User: The target is a putative bacterial acetyltransferase.

Target sequence: MPSESASPSSLEFVRIEFQSDLYRQAIALRHAVLRQPLGLAFSSTQIAAEHDQLHFGMLGGNALLACVSVMLVSPQKAKIRQMAVDATLQGRGIGSDLVSRVELELKTMGVQCIELHAREVARRFYERLGYAVTGEPFTEVTLPHIKMTKTIVTC

Starting binder: SIEELVEEVAREAGLSPAERAEARRLARLGEERGTDPEERAFYARRSLYSYLYRKLRGNPALFREIMYRR

Predicted starting complex, target first:
């Protein structure tokens, strides 16, 4: 009964350069997953404001299949934003792999705590990854969200 | 100051003249987010670090210099 740990590992974890062609794919993926179902879009001003964030993704061949953005809130604290996974590939562990790899990057940078605003439907996904609710529910981008945090430290 | 930080990072990371100019531009753009000197310095450093991430990854001493020093 050998394991099926075949592969999110066939996907390539990448840093996405701000305003590169791959960043444009990330914007399109975020739009498709996060905004189009709500009838909303990202403005050019919102996009321009992302120059000071780090962007990461999972590539399958030439296609960006998942992406996420990270903003340093302080030298020790980061916020994960704009997590999106291609809708046809959800439930295959791609999102959890992306988050885990970002956590490793942030650990090497000396980040100790990660926060995020989860849509309510994503709360259990982050709970399984070790995030805990740390705030009151609120509305963001027309949907209920909750603040969650995780402490990441090297022992 | 921001200019001293950019010049130090340029020397340590081996930035080309074009990279140095862009680093300065982005650091100044970032500081516009802040309203007091400490916030402005943090945001300038954040913009600079994000631009230079690839060159800085694997260099924890330079990361700490950028993000923790004033």
């Amino acid at each position: 009964m050998p394991s099926e740990s075949a592969s999110p590992s066939s996907l390539e974890f990448v840093r996405i350069e701000f305003q590169s062609d791959l960043y444009r794919q990330a914007i399109a993926l975020r739009h498709a997953v996060l905004r189009q179902p709500l009838g909303l879009a990202f403005s050019s001003t919102q996009i321009a404001a992302e120059h000071d964030q780090l962007h990461f993704g999972m590539l399958g061949g030439n296609a960006l299949l998942a992406c996420v953005s990270v903003m340093l809130v302080s030298p020790q604290k980061a916020k994960i934003r704009q997590m999106a996974v291609d809708a046809t590939l959800q439930g295959r562990g791609i999102g959890s792999d992306l988050v885990s790899r970002v956590e490793l990057e942030l650990k090497t940078m000396g980040v100790q705590c990660i926060e995020l605003h989860a849509r309510e439907v994503a709360r259990r996904f982050y709970e399984r990854l070790g995030y805990a609710v740390t705030g009151e529910p609120f509305t963001e981008v027309t949907l209920p969200h909750i603040k969650m945090t995780k402490t990441i430290v090297t022992c | 100051s921001i200019e001293e930080l950019v010049e130090e990072v340029a020397r340590e990371a081996g930035l080309s003249p074009a990279e140095r100019a862009e680093a300065r531009r982005l650091a100044r753009l970032g500081e516009e987010r802040g309203t007091d000197p400490e916030e402005r310095a943090f945001y300038a450093r954040r913009s600079l670090y994000s631009y230079l991430y690839r060159k800085l990854r694997g260099n924890p001493a330079l990361f700490r210099e950028i993000m923790y020093r004033r």

Reply: All the structures and binding outcomes here are computational predictions, and none comes from an assay.

User: The first design makes S50L and Y68I. On helix 3, the binder's Ser50 hydrogen-bonds to the target's Arg15 and Asp52 backbone, while Tyr68 on helix 4 contacts the target's Pro75 and Gln76. Do the mutations leave binding intact?

Reply: No, they are predicted to impair it severely, and no reliable complex emerges. Both remove a hydroxyl, and leucine may crowd the target's loop, but their effects can't be separated.

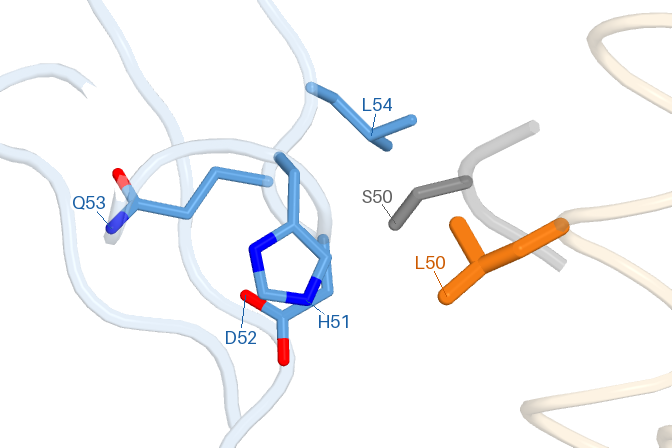
S50L beside the target's His51 to Leu54, with the old side chain gray, the new one orange and target residues blue. Throughout, dashed lines are the polar contacts of just the one model drawn; the text counts only contacts that most of the models share.

User: Does S50Q alone, replacing that same hydrogen-bonding serine, retain less affinity than the parent, our best design so far?

Reply: Yes, far less is predicted, with no dependable pose. Glutamine is polar too, so position 50 probably needs a particular size or geometry as well.

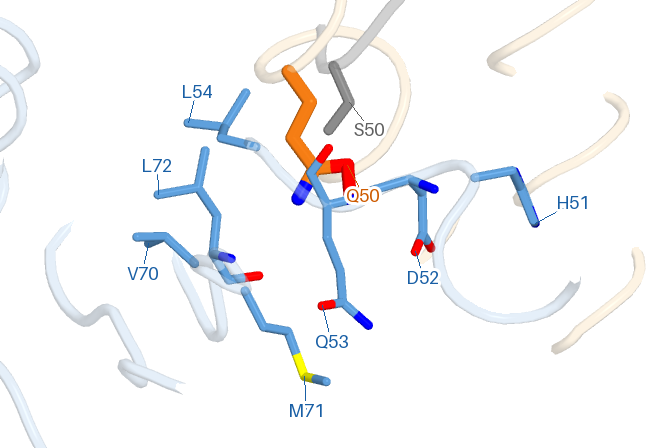
S50Q near the target's Asp52, Gln53, Leu54 and Leu72.

User: What's the likely effect of L29S with F63Y? Leu29 on helix 2 rests against the target's His51, and Phe63 on helix 4 against its Met109.

Reply: Likely a large loss in binding. The binder's placement becomes uncertain. Serine may leave His51 uncovered, though the added hydroxyl at 63 could also contribute.

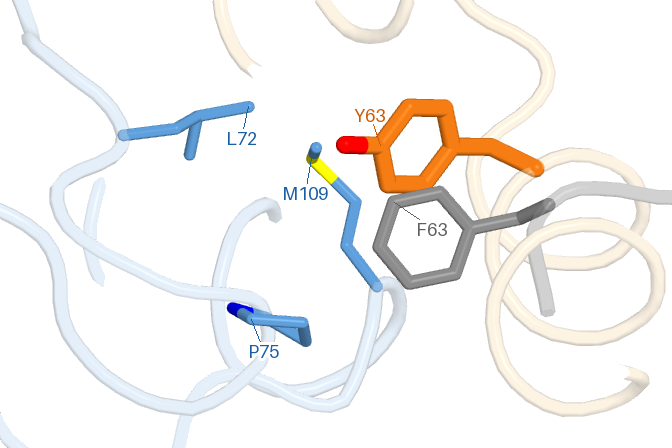
F63Y with the target's Leu72, Pro75 and Met109.

User: Phe42 on helix 3 lies against the target's Val73, Ser74 and Pro75. Does F42Y leave binding intact?

Reply: No, predicted binding weakens, and the pose is unreliable. The extra hydroxyl may be hard to accommodate against that stretch.

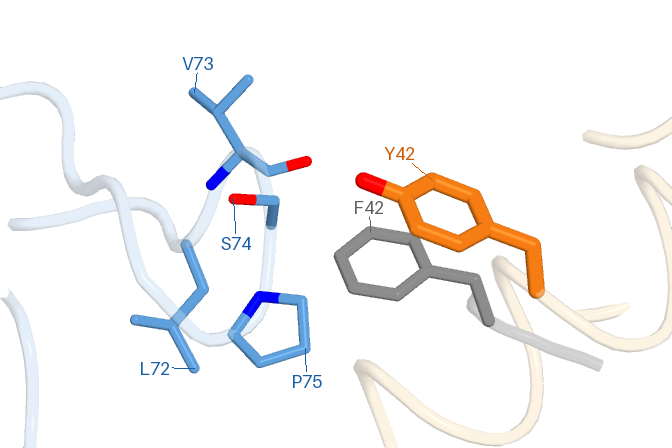
F42Y overlaid on the parent's pose, by the target's Leu72 to Pro75.

User: Next are L26T, R33H and F63P. Leu26 on helix 2 touches the target's His51, Arg33 bonds to its Ala49 backbone and Asp52, and Phe63 meets its Met109. Does this variant retain less affinity?

Reply: Yes, it is predicted to retain less, without a convincing pose. Proline could disrupt helix 4, but all three mutations alter contacts, so the cause is unclear.

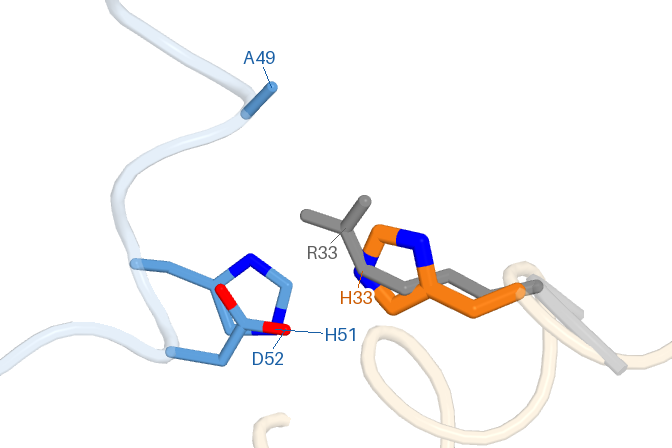
R33H overlaid on the parent's pose, near the target's Ala49, His51 and Asp52.

User: What's the likely effect of R33M with F63Y, replacing the arginine that salt-bridges the target's Asp52 and the ring on its Met109?

Reply: Likely a large gain in binding, and this becomes the parent. Met33 only grazes the target's Ala49 and His51, while Tyr63 keeps the Met109 contact. The binder's Phe42 loses its packing, but its Tyr49 gains the target's Pro75, and its Tyr53 gains Leu72 and Leu106. Helix 3 may be settling better onto hydrophobic surface, though neither mutation can be credited alone. Tyr63's acceptance here casts suspicion on L29S in the earlier pair.

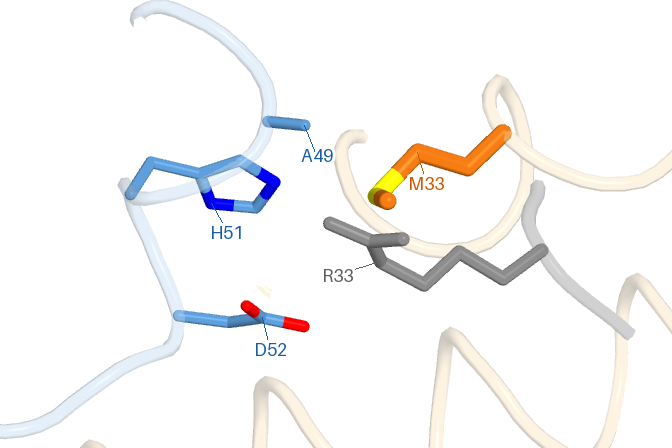
R33M beside the target's Ala49, His51 and Asp52.

User: In this parent, Tyr68 makes no lasting contact with the target. Does Y68A leave binding intact?

Reply: Yes, and it improves predicted binding, so it is carried forward. Ala68 is also out of contact, leaving the gain unexplained by the interface. Alanine's preference for helices might help.

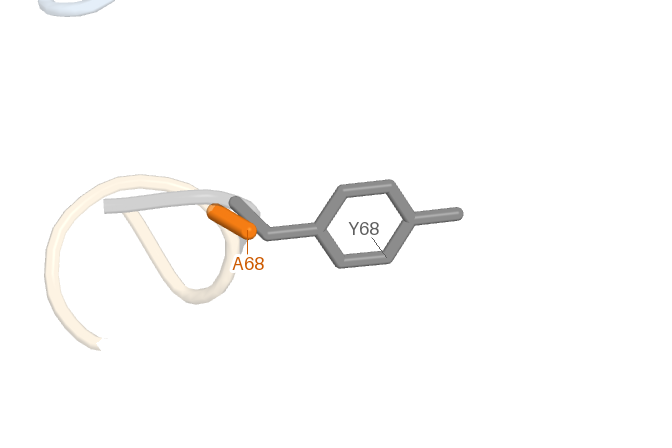
Y68A, with no target residue close enough to draw.

User: Gly30 on helix 2 brushes the target's His51, and Tyr63 sits on its Met109. Does a variant with G30F and Y63R retain less affinity?

Reply: Yes, much less is expected, and no trustworthy pose forms. A ring may not fit in glycine's space, and arginine may suit Met109 poorly.

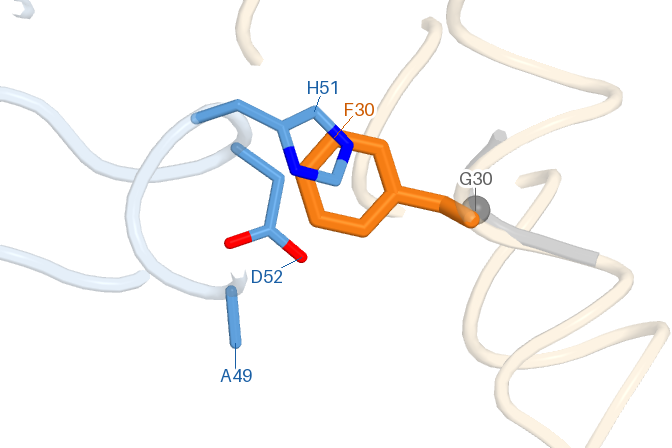
G30F overlaid on the parent's pose, near the target's Ala49, His51 and Asp52.

User: What's the likely effect of Y43K, S50T and Y53F, all on helix 3? Tyr43 has no steady contact, and Ser50 bonds to the target's Asp52 backbone. Tyr53 packs against its Leu54, Leu72, Glu105, Leu106 and Met109, and hydrogen-bonds to Glu105.

Reply: Likely a gain in binding, and all three enter the parent. Lys43 stays out of contact. Thr50 keeps the hydrogen bond and adds packing on the target's Gln53 and Leu54. Phe53 gives up its hydrogen bond but keeps its packing partners. Threonine's methyl plausibly improves the fit, and a plain ring suits this mostly hydrophobic patch, but the credit can't be divided.

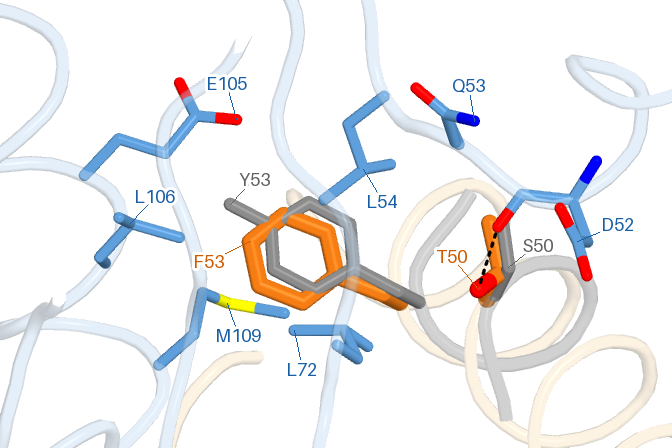
Y53F and S50T among the target's Asp52, Leu54, Leu72, Glu105, Leu106 and Met109.

User: Arg57, in the loop after helix 3, salt-bridges the target's Glu105 but also lies against its Arg15. Does R57E leave binding intact?

Reply: Yes, predicted binding is essentially untouched, and the parent stays. Glu57 pairs with Arg15 but sits near Glu105, so either charge appears to bring one attraction and one repulsion.

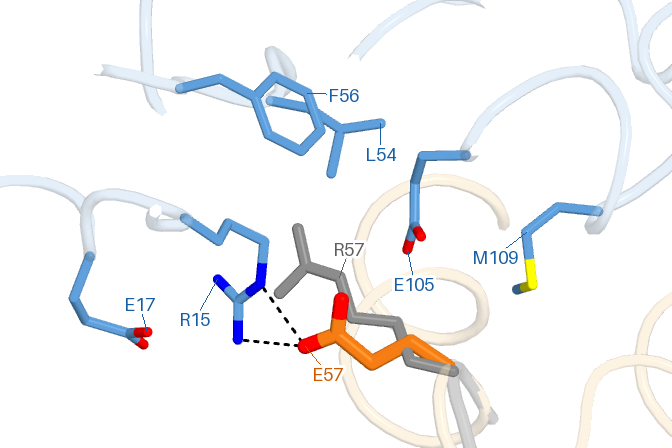
R57E near the target's Arg15, Glu17 and Glu105.

User: Leu26, Phe42 and the terminal Arg70 only skim the target's His51, Val73 and Pro75, respectively. Does a variant with L26M, F42L and R70F retain less affinity?

Reply: Yes, less is predicted. Met26 packs against the target's His51 and Asp52, Leu42 loses contact, and Phe70 still skims Pro75. The binder's Tyr49 even gains packing, so the contacts don't readily explain the loss.

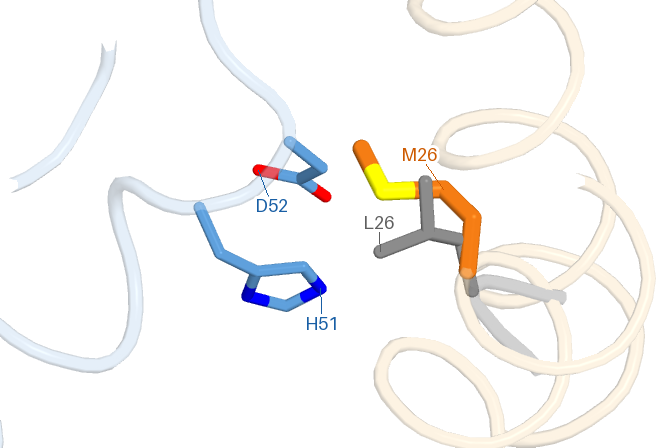
L26M beside the target's His51 and Asp52.

User: What's the likely effect of M33F, R46L and L56Q? Met33 now packs on the target's His51, and Leu56 grazes its Met109. Arg46 on helix 3 salt-bridges its Asp52 and lies along Met71 and Leu72.

Reply: Likely a large loss in binding. Leu46 still touches Asp52 and Leu72 but cannot form the salt bridge, while Phe33 and Gln56 lose contact. The binder shifts, and its Leu29 and Ser47 let go of the target's His51. Losing arginine's charge is one plausible cause.

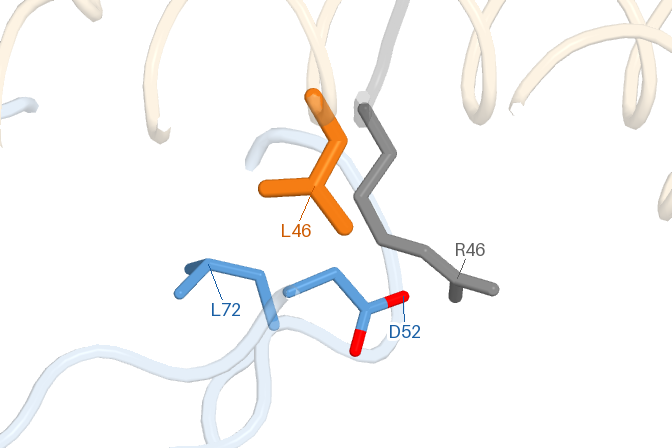
R46L by the target's Asp52 and Leu72, with the parent overlaid on the variant's pose.

User: Phe53 sits among the target's Leu54, Leu72, Glu105, Leu106 and Met109. Does F53M leave binding intact?

Reply: No, it impairs predicted binding. Met53 holds none of those contacts steadily, and the binder's Met33 and Arg57 lose packing too. The patch seems to need a broad, rigid ring, beyond mere hydrophobicity.

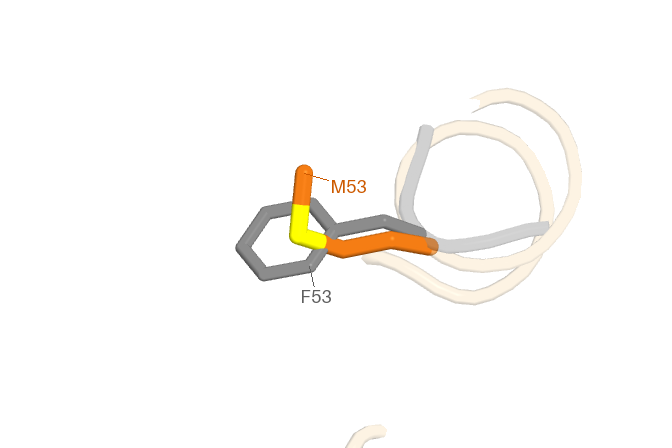
F53M with the parent overlaid on the variant's pose and no target residue close enough to draw.

User: Does a variant with F42Y, R46H and S47N retain less affinity? Phe42 brushes the target's Val73, Arg46 pairs with its Asp52, and Ser47 hydrogen-bonds to its His51.

Reply: Yes, far less is predicted, and the complex is poorly defined. Changing two neighboring polar contacts may unseat helix 3, and F42Y was already unfavorable alone in the starting binder.

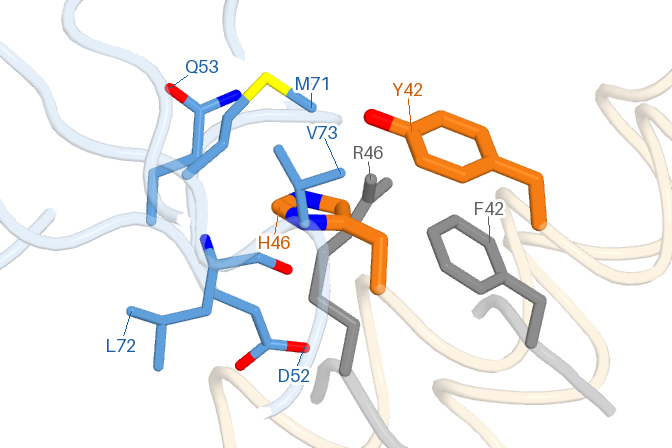
R46H and F42Y near the target's Asp52, Met71, Leu72 and Val73.

User: What's the likely effect of R70M, where the arginine only lightly touches the target's Pro75?

Reply: Likely a loss in binding. Met70 has no steady contact, but so faint a touch hardly explains the drop. The terminal side chain's positive charge may matter.

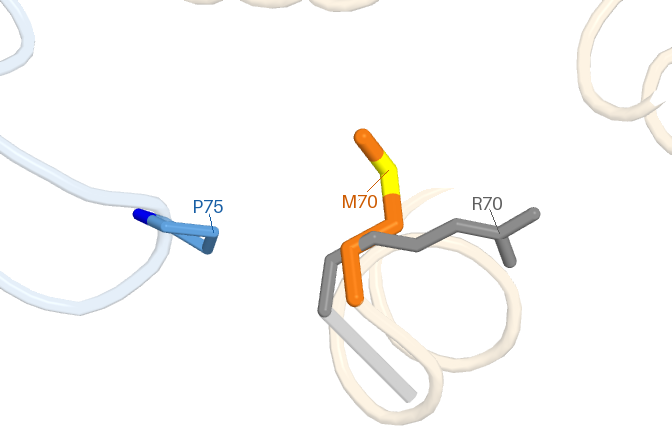
R70M near the target's Pro75.

User: Do G30Q, T50Y and F53N leave binding intact? Gly30 grazes the target's His51, Thr50 fits against its Asp52 to Leu54, and Phe53 covers its hydrophobic patch.

Reply: No, they sharply impair predicted binding. Gln30 brushes the target's Asp52, Tyr50 keeps the hydrogen bond and reaches Leu72, and Asn53 trades its packing for a bond to Arg15. The pose shifts, costing Arg46 its salt bridge and helix 2 its packing on His51. Bulk at 50 and the missing ring at 53 are both plausible causes.

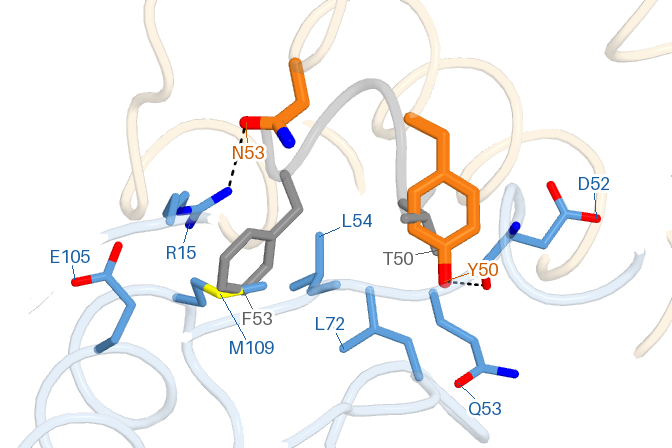
T50Y and F53N among the target's Arg15, Asp52, Leu54, Leu72 and Met109.

User: Leu26 skims the target's His51, and Thr50 bonds to its Asp52 backbone. Does a variant with L26V and T50V retain less affinity?

Reply: Yes, much less is expected. Val26 loses contact, Val50 touches only Asp52 without a hydrogen bond, and the binder shifts. Valine is shaped like threonine, which points to the missing hydroxyl, although L26V may contribute.

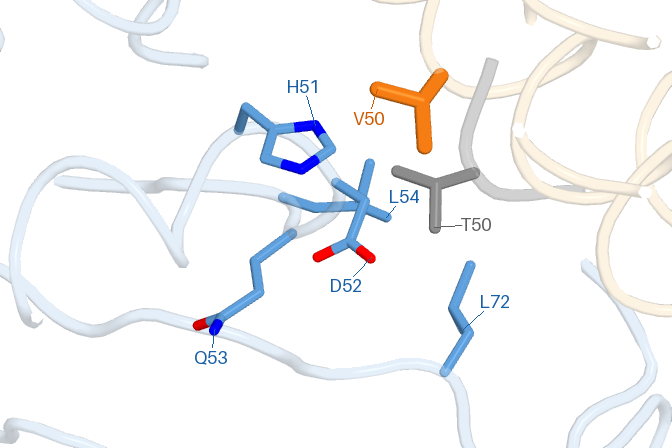
T50V beside the target's His51 to Leu54 and Leu72.

User: What's the likely effect of L29M with R46H? Leu29 rests on the target's His51, and Arg46 salt-bridges its Asp52 while packing on Met71 and Leu72.

Reply: Likely a large loss in binding. Met29 keeps its contact, and His46 keeps the packing and hydrogen-bonds to the Asp52 and Leu72 backbones. The salt bridge disappears, making it the leading suspect, though Arg46 is never mutated alone.

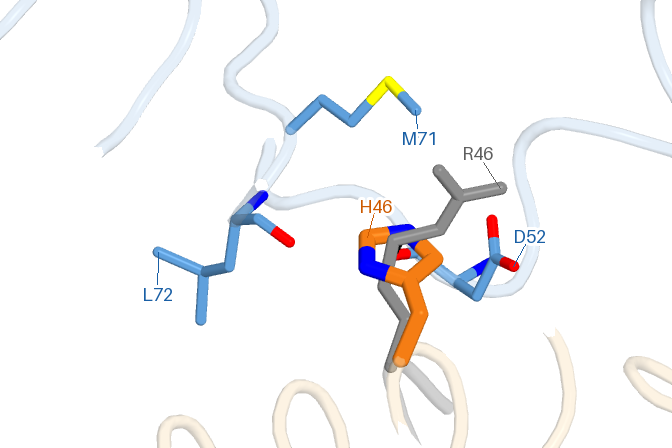
R46H with the target's Asp52, Met71 and Leu72.

User: Which design is best overall?

Reply: The one carrying R33M, Y43K, S50T, Y53F, F63Y and Y68A. It has a confidently modelled interface and is predicted to bind far better than the starting binder.

Final sequence: SIEELVEEVAREAGLSPAERAEARRLARLGEEMGTDPEERAFKARRSLYTYLFRKLRGNPALYREIMARR

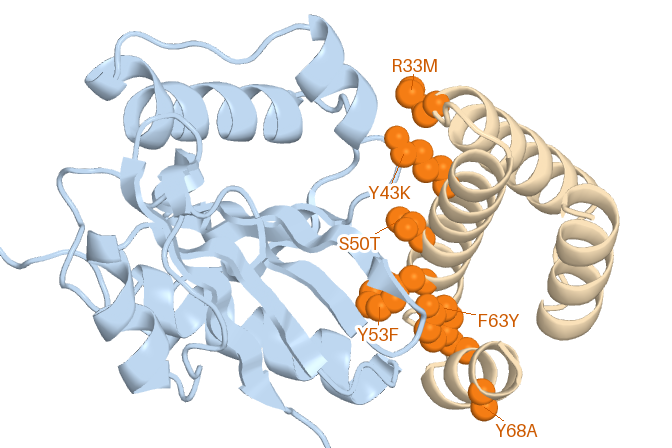
The final complex, with the target pale blue, the binder pale orange and side chains that differ from the start as orange spheres.

User: What does this target want from a binder?

Reply: The predictions favor an interface centered on helix 3. They prefer arginine at 46 to pair with the target's Asp52, a small hydroxyl side chain such as threonine at 50 against that residue's backbone, and an aromatic ring at 53 over its Leu54, Leu72, Leu106 and Met109.

Around that core, the binder's Leu29, Met33 and Ser47 hold the target's His51, and its Arg54 pairs with the target's Glu17. The binder's Tyr49 and Met67 meet Pro75, while its Pro60, Tyr63 and Arg64 gather around Met109. Position 57 accepts either charge, and away from the interface alanine is preferred to tyrosine at 68.

The predictions argue against glutamine at 50, methionine at 53, tyrosine at 42 and methionine at 70, each tested alone. From combined mutations, they also discourage replacing Arg46, putting bulky or purely hydrophobic residues at 50, and enlarging Gly30.